The site on this bacterial ribosome-associated protein mixes acidic side chains with a few nonpolar ones, spread over a helix, strands and loops. Carboxylates are well solvated, so a binder that covers them has to make up for the water it displaces. The binder here is an 82-residue minibinder. All structures and binding effects below are computed, not measured, and may be mistaken.

Target sequence: MLAKVYSDEYNKTTAKRRKICIKIQRNAYLREDTRRMETIILRGEYIKLGQALKAAGMVESGVEAKEVIQEGLVMVNGETDTRRGRKLYGGDIVLFDGEEIRIEG

Starting binder: DDEPVLVSFAEFQELVDGLSAEELERVFDKMKRRMYERKESAEARVLYYRYRHLFRKMRRGRLVRISERELEDFVRRIREAA

Predicted complex (target, then binder):
């Protein structure tokens, strides 16, 4: 009686979640990791970390750059850096959320 | 359980009940305002900026790589704030 009604409701919720999980897993199975690398070619001697994030399109403003940097979400050469004014030279690698910015020049 | 999956913007929109790009922008704005008003934990702030970055990548037409558990959390947070 009530068990049948609960079973139907449970099955609908479970089926929806299984459909989402199957779709997501199928996408991963059919596609390679598409992590992207951005490259910034220096025009001068260096670029500041906050400027690099904005130039690579990873943030939309200097305020946003400051926020993500100060929250510790950005790594430079494998180490967390919380300085928006950190100078980046050729050969430096910035990592934000699994994406790399390679500084060249 | 932490196996990464690749998600497009169209797929993400389906997971969040068809919210438009503009509606999602408003959801993120609401989430950010709430985060500041409530002085949410550092961990909550980290997740907000991670999810906002993933959203921006998807809007630019890129596939985003995210664990299944994180995706469920992301979708849940969007739905709760929508």
């Amino acid at each position: 009686m009530l068990a049948k009604v609960y079973s139907d409701e449970y099955n609908k919720t479970t089926a929806k979640r299984r459909k989402i999980c199957i779709k997501i897993q199928r996408n991963a199975y059919l596609r390679e990791d598409t992590r992207r690398m951005e490259t910034i070619i220096l025009r001068g001697e260096y670029i500041k970390l906050g400027q690099a994030l904005k130039a690579a399109g990873m943030v939309e403003s200097g305020v946003e750059a400051k926020e993500v940097i100060q929250e510790g979400l950005v790594m430079v050469n494998g180490e967390t850096d919380t300085r928006r004014g950190r100078k980046l030279y050729g050969g430096d690698i910035v990592l934000f959320d699994g994406e790399e910015i390679r500084i060249e020049g | 359980d932490d196996e990464p999956v690749l998600v497009s913007f169209a797929e993400f929109q389906e997971l969040v009940d068809g919210l438009s790009a503009e509606e999602l922008e408003r959801v993120f704005d609401k989430m950010k305002r709430r985060m500041y008003e409530r002085k949410e934990s550092a961990e909550a702030r980290v997740l907000y900026y991670r999810y906002r970055h993933l959203f921006r990548k998807m809007r630019r037409g890129r596939l985003v790589r995210i664990s299944e558990r994180e995706l469920e959390d992301f979708v849940r947070r969007i739905r709760e704030a929508a």

Each design adds changes to the running best. At first that is the starting binder, which has no reliable predicted placement on the target.

## Design 1: K57R/R60Q

Lys57 and Arg60, in the binder's third helix, have no defined partners yet. K57R/R60Q yields a binder predicted to grip the target about as firmly as the running best. Its placement remains uncertain, so there are no contacts to interpret, and neither change is kept.

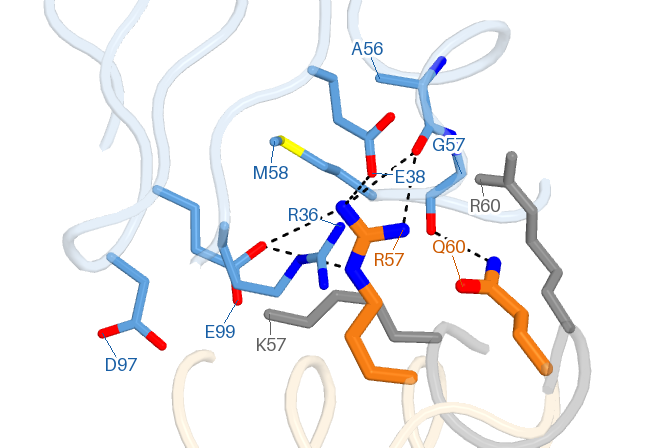
K57R/R60Q near the target's Gly57, Met58, Asp97 and Glu99, with old side chains gray, new ones orange and target residues blue. The close-ups each come from a single predicted structure, whose polar contacts are dashed; only those that persist from model to model count as bonds in the text.

## Design 2: V5F

Val5, in the binder's first strand, also has no known contacts. The short version for V5F: likely no change in binding. The larger aromatic side chain does not settle the binder on the target, and valine stays.

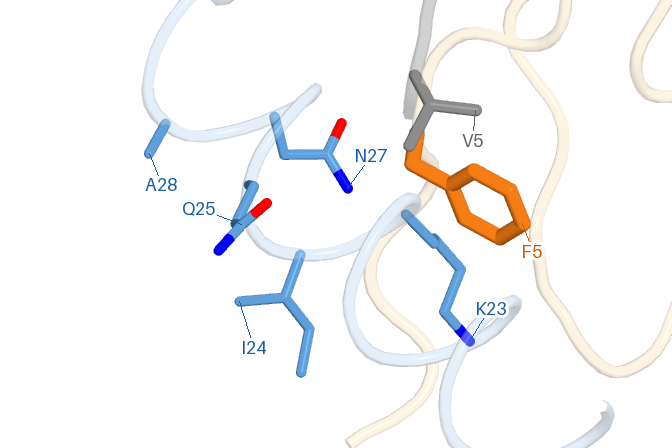
V5F with the target's Lys23, Ile24 and Gln25.

## Design 3: H53S

His53 sits in the third helix of the still unplaced binder. Given H53S, predicted binding rises, and this becomes the running best. The binder now has a credible position, with Ser53 nestled against the target's Asp97 and hydrogen bonded to it. A small hydroxyl side chain probably lets the helix approach more closely than an imidazole ring does.

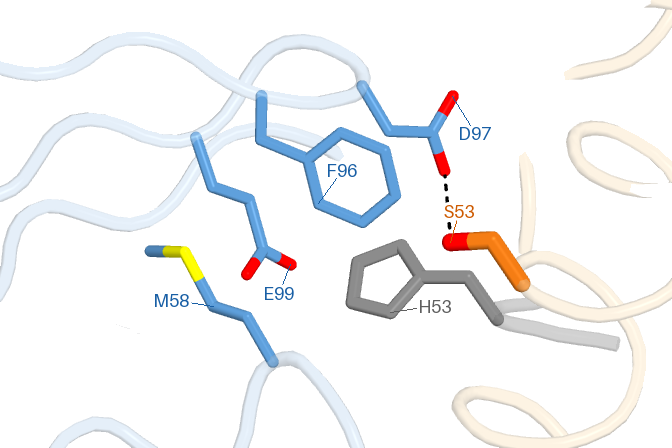
H53S with the target's Met58, Phe96, Asp97 and Glu99.

## Design 4: R45L

Arg45, in the third helix, lies against the target's Glu71 and forms a salt bridge with it. Under R45L, modelled binding is essentially unaffected. Leu45 touches the target's Glu71 and Cys21, and the binder shifts, bringing its Ala42 against Ile20 and its Val46 against Cys21 and Ile24 while other contacts lapse. The new packing may offset the lost charge pair. Arginine is retained.

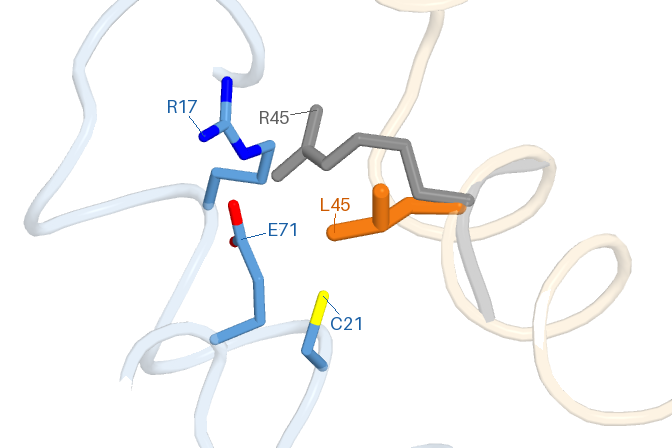
R45L with the target's Arg17, Cys21 and Glu71, the old binder overlaid on the new pose.

## Design 5: R52E/R79Q

The binder's Arg52 (third helix) pairs with the target's Glu60, while Arg79 (fourth helix) sits near the like-charged Arg17. R52E/R79Q is predicted to grip the target far less firmly and is discarded. The binder no longer has a dependable placement. Putting a carboxylate opposite Glu60 is the likely cause, though the two changes are not tested separately.

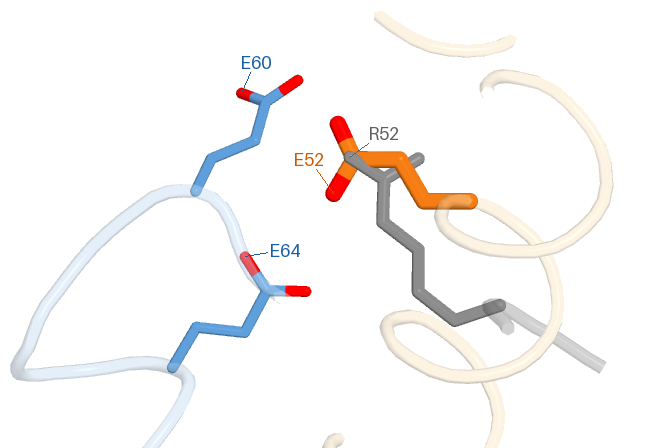
R52E with the target's Glu60 and Glu64.

## Design 6: L63H

Leu63, in a binder loop, rests on the target's Arg31. For L63H, the short version is likely no change in binding. His63 finds no lasting partner, which suggests that the leucine contact contributes little. The running best stands.

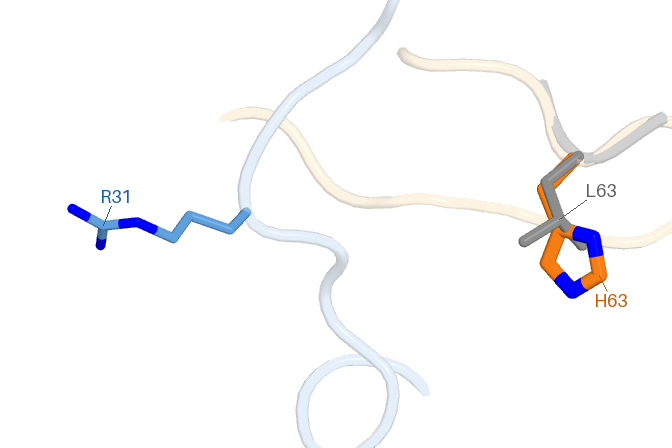
L63H with the target's Arg31.

## Design 7: V46A/R52K

In the binder's third helix, Val46 sits against the target's Leu73 and Arg52 pairs with Glu60. With V46A/R52K, computed binding rises, and both changes carry forward. Ala46 only grazes Leu73, and Lys52 only brushes Glu60 and Glu64. These lighter contacts do not explain the gain, and neither change can be credited alone.

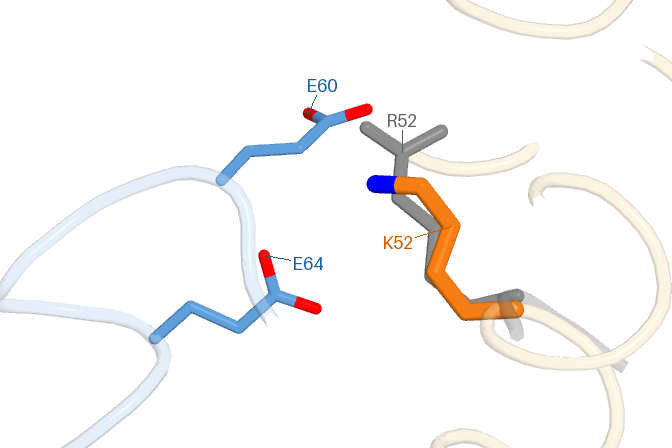
R52K with the target's Glu60 and Glu64.

## Design 8: R50H/R60S/L71K

In the third helix, the binder's Arg50 forms a salt bridge with the target's Asp97, and Arg60 hydrogen bonds to the backbone of the target's Gly57. The binder's Leu71, in the fourth helix, has no regular partner. Under R50H/R60S/L71K, predicted binding is better, making this the running best.

His50 lies against Asp97 and hydrogen bonds to it, while Ser60 and Lys71 make no persistent contact. The binder shifts: its Lys52 pairs with Glu60, and its Arg56 reaches Glu99 and the Gly57 backbone. Its Val5, Leu6 and Leu15 give up some packing. The gain may come from this reseating of the third helix rather than from any one new side chain.

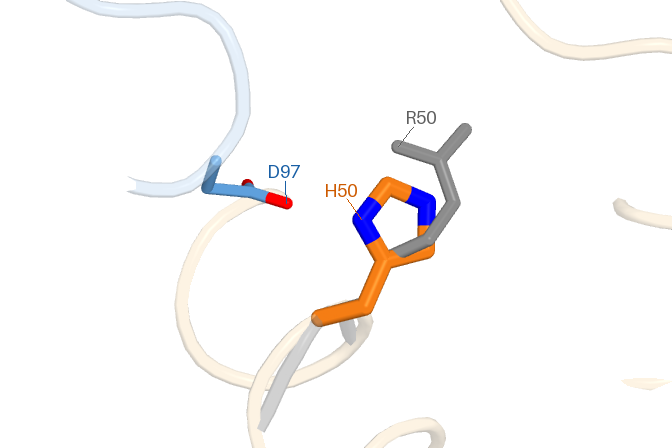
R50H with the target's Asp97, the old binder overlaid on the new pose.

## Design 9: R62E

The binder's loop residue Arg62 pairs with the target's Glu99 but also presses against the target's Arg36, a like charge. R62E yields a binder expected to hold the target less firmly, so it is dropped. Glu62 reverses both relationships, attracting Arg36 and repelling Glu99. The binder moves and its Lys57 picks up Glu99. Complementing Glu99 from position 62 seems to matter more than complementing Arg36.

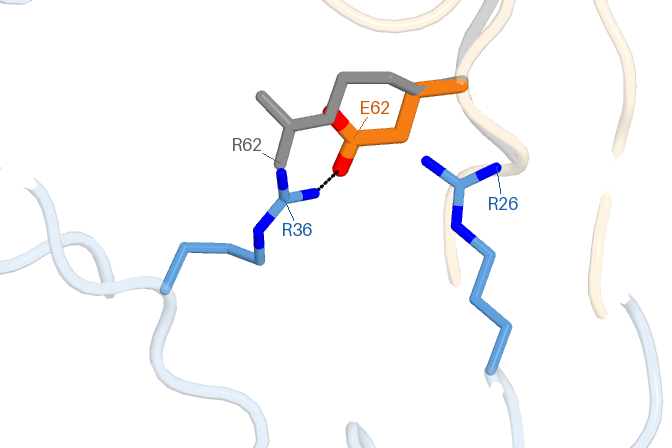
R62E with the target's Arg26 and Arg36, the old binder overlaid on the new pose.

## Design 10: L6F/A46F/R56Y

The binder's Leu6 (first strand) touches the target's Glu32, and Ala46 grazes Leu73. Arg56, in the third helix, hydrogen bonds to the backbone of the target's Gly57 and Met58, lies against Met58 and pairs with Glu99. The short version for L6F/A46F/R56Y: likely much worse binding. No reliable placement survives, and the changes are set aside. Tyrosine cannot reproduce arginine's charge and multiple hydrogen bond donors, although crowding by the new phenylalanines could also be responsible.

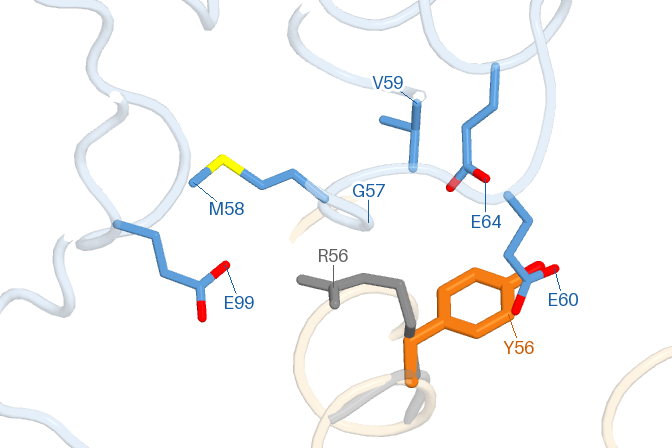
R56Y with the target's Gly57, Met58 and Glu99, the variant overlaid on the earlier pose.

## Design 11: Y36K/R45N/H50G

The binder's Tyr36 (second helix) hydrogen bonds to the target's Glu71, Arg45 pairs with that same glutamate, and His50 bonds to Asp97. Given Y36K/R45N/H50G, predicted binding drops sharply, and nothing is kept. The binder's position becomes uncertain. Disturbing the partners of both acids at once is a plausible cause, and glycine may also loosen the helix.

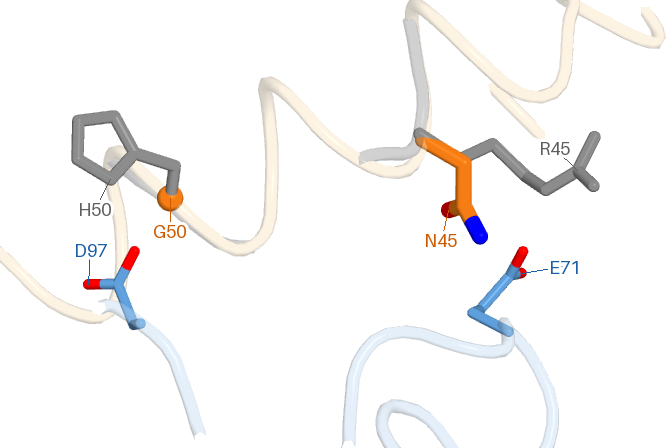
R45N/H50G with the target's Glu71 and Asp97, the variant overlaid on the earlier pose.

## Design 12: V5T/L6V/E11Y

The binder's Val5 and first-helix Glu11 make no consistent contact, while Leu6 touches the target's Glu32. Under V5T/L6V/E11Y, computed binding is about the same. None of the new side chains engages the target steadily, and a shift separates the binder's Arg56 from Glu99. Neither lost contact appears essential. The running best is unchanged.

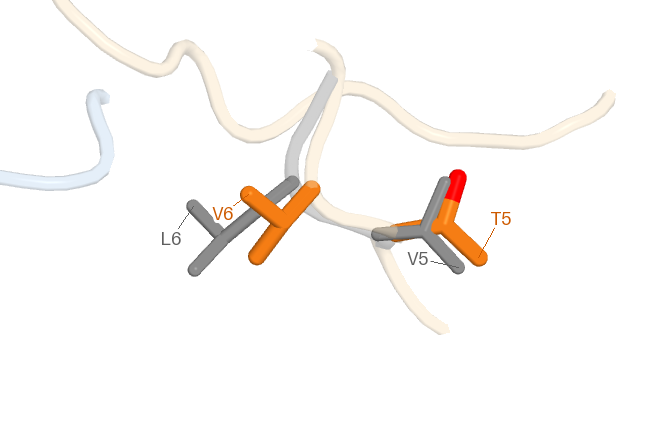
V5T/L6V, the old binder overlaid on the new pose, with no target residue near enough to draw.

## Design 13: L6F/S8T/L63A

The binder's Leu6 and Leu63 both lean on the target's Glu32, and Ser8, in a loop, has no fixed partner. L6F/S8T/L63A is predicted to grip just about as firmly as the running best and is not adopted. In a shifted pose, Phe6 rests on the target's Arg31, while Thr8 and Ala63 hold no contact. Since Phe6 is tolerated here, A46F or R56Y becomes the likelier cause in design 10.

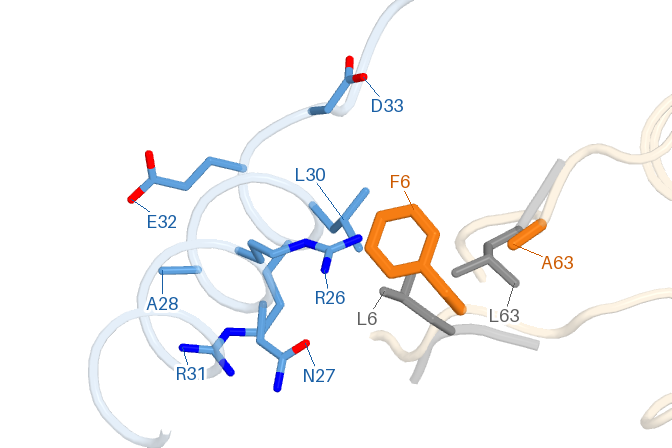
L6F/L63A with the target's Arg26, Arg31, Glu32 and Asp33.

## Design 14: L6E

This design changes only the binder's Leu6, which touches the target's Glu32. In short, L6E likely leaves binding as it is. The binder shifts and Glu6 makes only glancing contact with Glu32. Tolerance of even a like charge suggests that this position is peripheral. Leucine stays.

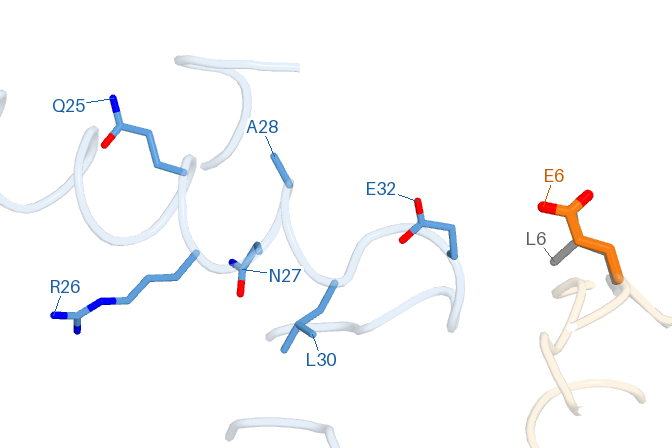
L6E with the target's Arg26, Asn27 and Glu32.

## Design 15: Y36F/S53L

The binder's Tyr36 hydrogen bonds to the target's Glu71, and Ser53 bonds to Asp97. With Y36F/S53L, modelled binding falls steeply, and the pair is rejected. Both hydroxyls are gone: Phe36 merely brushes Glu67, and Leu53 presses on Phe96 and Asp97.

In the shifted binder, Tyr49 leaves Glu71 and Arg56 leaves Met58. New salt bridges from Arg56 to Glu60 and Lys57 to Glu99 do not compensate. The lost hydrogen bonds, leucine's bulk or both are probably to blame.

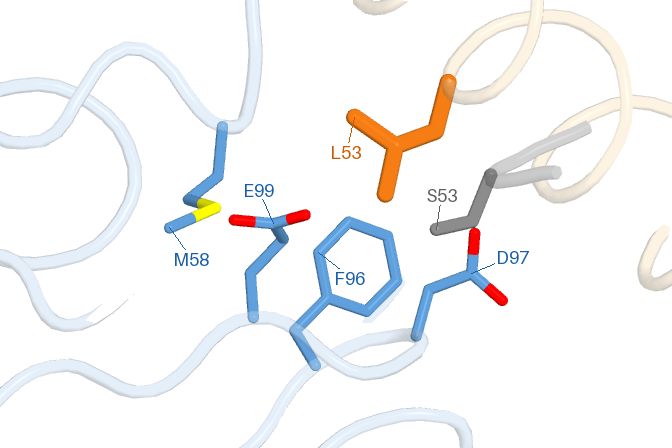
S53L with the target's Met58, Phe96, Asp97 and Glu99.

## Design 16: S8N/E11R/R45L

The binder's Ser8 and Glu11 have no steady partners, while Arg45 pairs with the target's Glu71. Under S8N/E11R/R45L, predicted binding is far worse, so the running best stands. Asn8 and Arg11 remain unengaged, and Leu45 touches Glu71 without a salt bridge.

The binder's Tyr49 slides from Glu71 and Leu73 to Glu64, and Arg56 leaves the Gly57 backbone, although Lys52 and Arg56 gain salt bridges. R45L had little effect in design 4, where it came with new packing on Cys21. That packing is absent here, which may expose the cost, but the other two changes cannot be excluded.

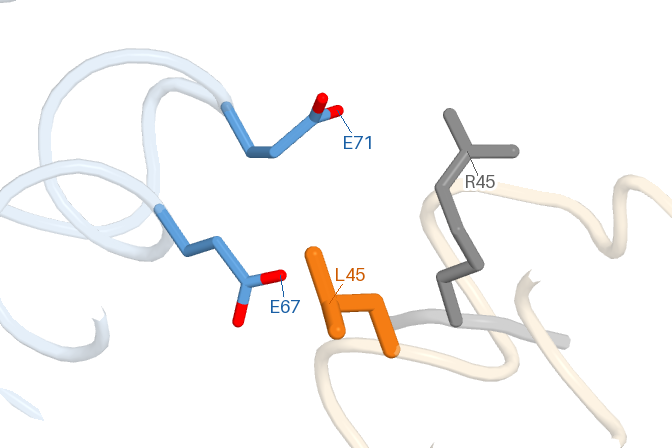
R45L with the target's Glu67 and Glu71.

## Design 17: V5A/E25S/R59K

The binder's Glu25 (second helix) sits near the like-charged Glu60 of the target. Val5 and third-helix Arg59 have no lasting contacts. V5A/E25S/R59K yields a binder predicted to grip more firmly, and it becomes the running best.

Ala5 and Ser25 make no steady contact, but Lys59 pairs with Glu60, and a shift lets the binder's Lys52 pair with Glu64 too. Removing a repulsion while adding attraction at this acidic patch plausibly explains the gain, though no change is isolated.

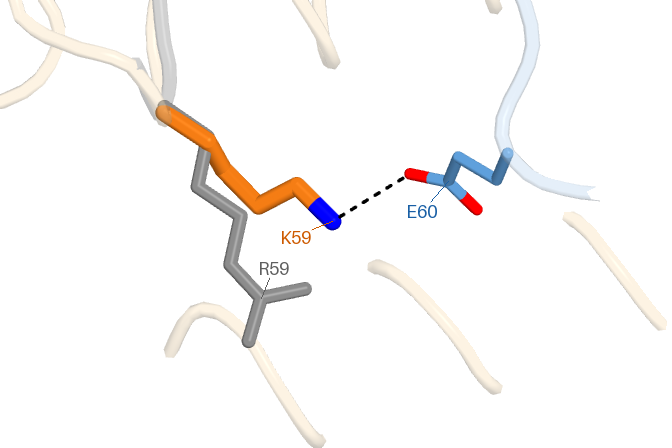
R59K with the target's Glu60, the old binder overlaid on the new pose.

## Design 18: L63K

The binder's Leu63 now only skims the target's Arg26. The short version for L63K: likely no change in binding. The pose shifts and Lys63 settles on no partner. As with histidine and alanine, this loop position seems to matter little, and leucine is kept.

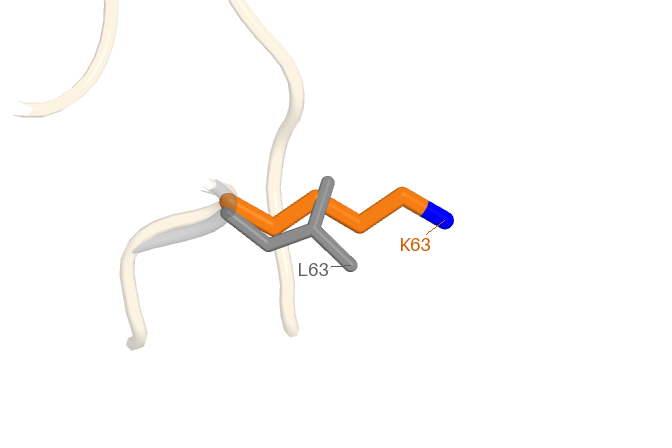
L63K, the old binder overlaid on the new pose, with no target residue near enough to draw.

## Design 19: H50R/K52R/S53R

The binder's His50 and Ser53 both hydrogen bond to the target's Asp97, and Lys52 pairs with Glu60 and Glu64. Given H50R/K52R/S53R, predicted binding drops a long way, and the changes are not kept. Arg50 pairs with Asp97. Arg53 pairs with Asp97 and Glu99 and presses on Met58 and Phe96, while Arg52 hardly reaches Glu64.

The shifted binder gains further salt bridges, but its Tyr49 leaves Glu71, Arg56 loses its packing on Met58, and Lys57 releases the Asp97 backbone. The larger side chains probably spoil the helix's close fit despite their complementary charge.

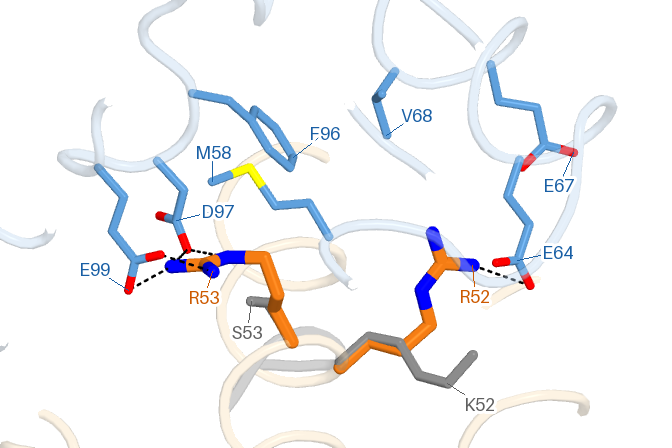
K52R/S53R with the target's Met58, Glu64, Phe96, Asp97 and Glu99, the old binder overlaid on the new pose.

## What the target wants

The best overall is design 17, which carries V5A/E25S/V46A/R50H/K52R reversed to lysine from the starting Arg52, that is, V5A/E25S/V46A/R50H/R52K/H53S/R59K/R60S/L71K in full. It is predicted to bind far better than the start, with a confidently modelled interface.

Final binder: DDEPALVSFAEFQELVDGLSAEELSRVFDKMKRRMYERKESAEARALYYHYKSLFRKMKSGRLVRISEREKEDFVRRIREAA

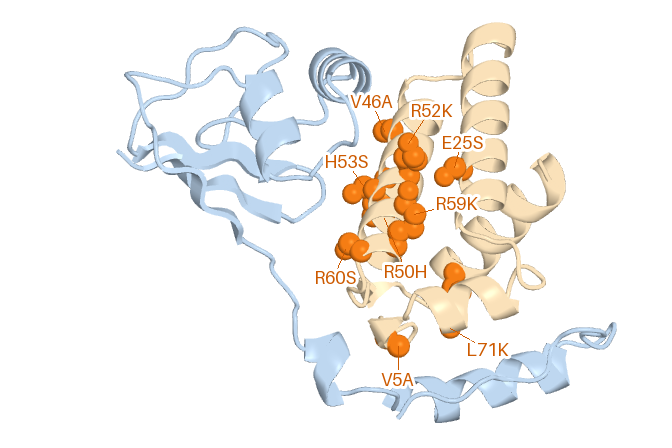
The final complex, with the target pale blue, the binder pale orange and side chains that differ from the start as orange spheres.

The predictions favor a closely seated third helix that meets the target's acids with hydrogen bond donors and positive charges. At the target's Asp97, they favor compact donors, His50 and Ser53, supported by Lys57. At Glu60 they favor Lys52 and Lys59, with Lys52 also reaching Glu64. The binder's Arg56 holds the Met58 backbone, and Arg62 should stay positive for Glu99.

Along the target's helix, the binder's Tyr36 and Arg45 engage Glu71, and Lys32 pairs with Glu67. Tyr49 hydrogen bonds to Glu67 and covers Val68 and Leu73. Lys32 and Tyr49 are never varied, so their value is inferred from contacts alone. Binder positions 5, 6 and 63 appear permissive.

The predictions disfavor acidic binder residues facing Glu60 or Glu99, bulk at position 53, and removing the polar partners of Glu71 and Asp97, though much of this evidence comes from combined changes. Extra salt bridges do not rescue modelled binding in the designs where Tyr49 and Arg56 slip from their places.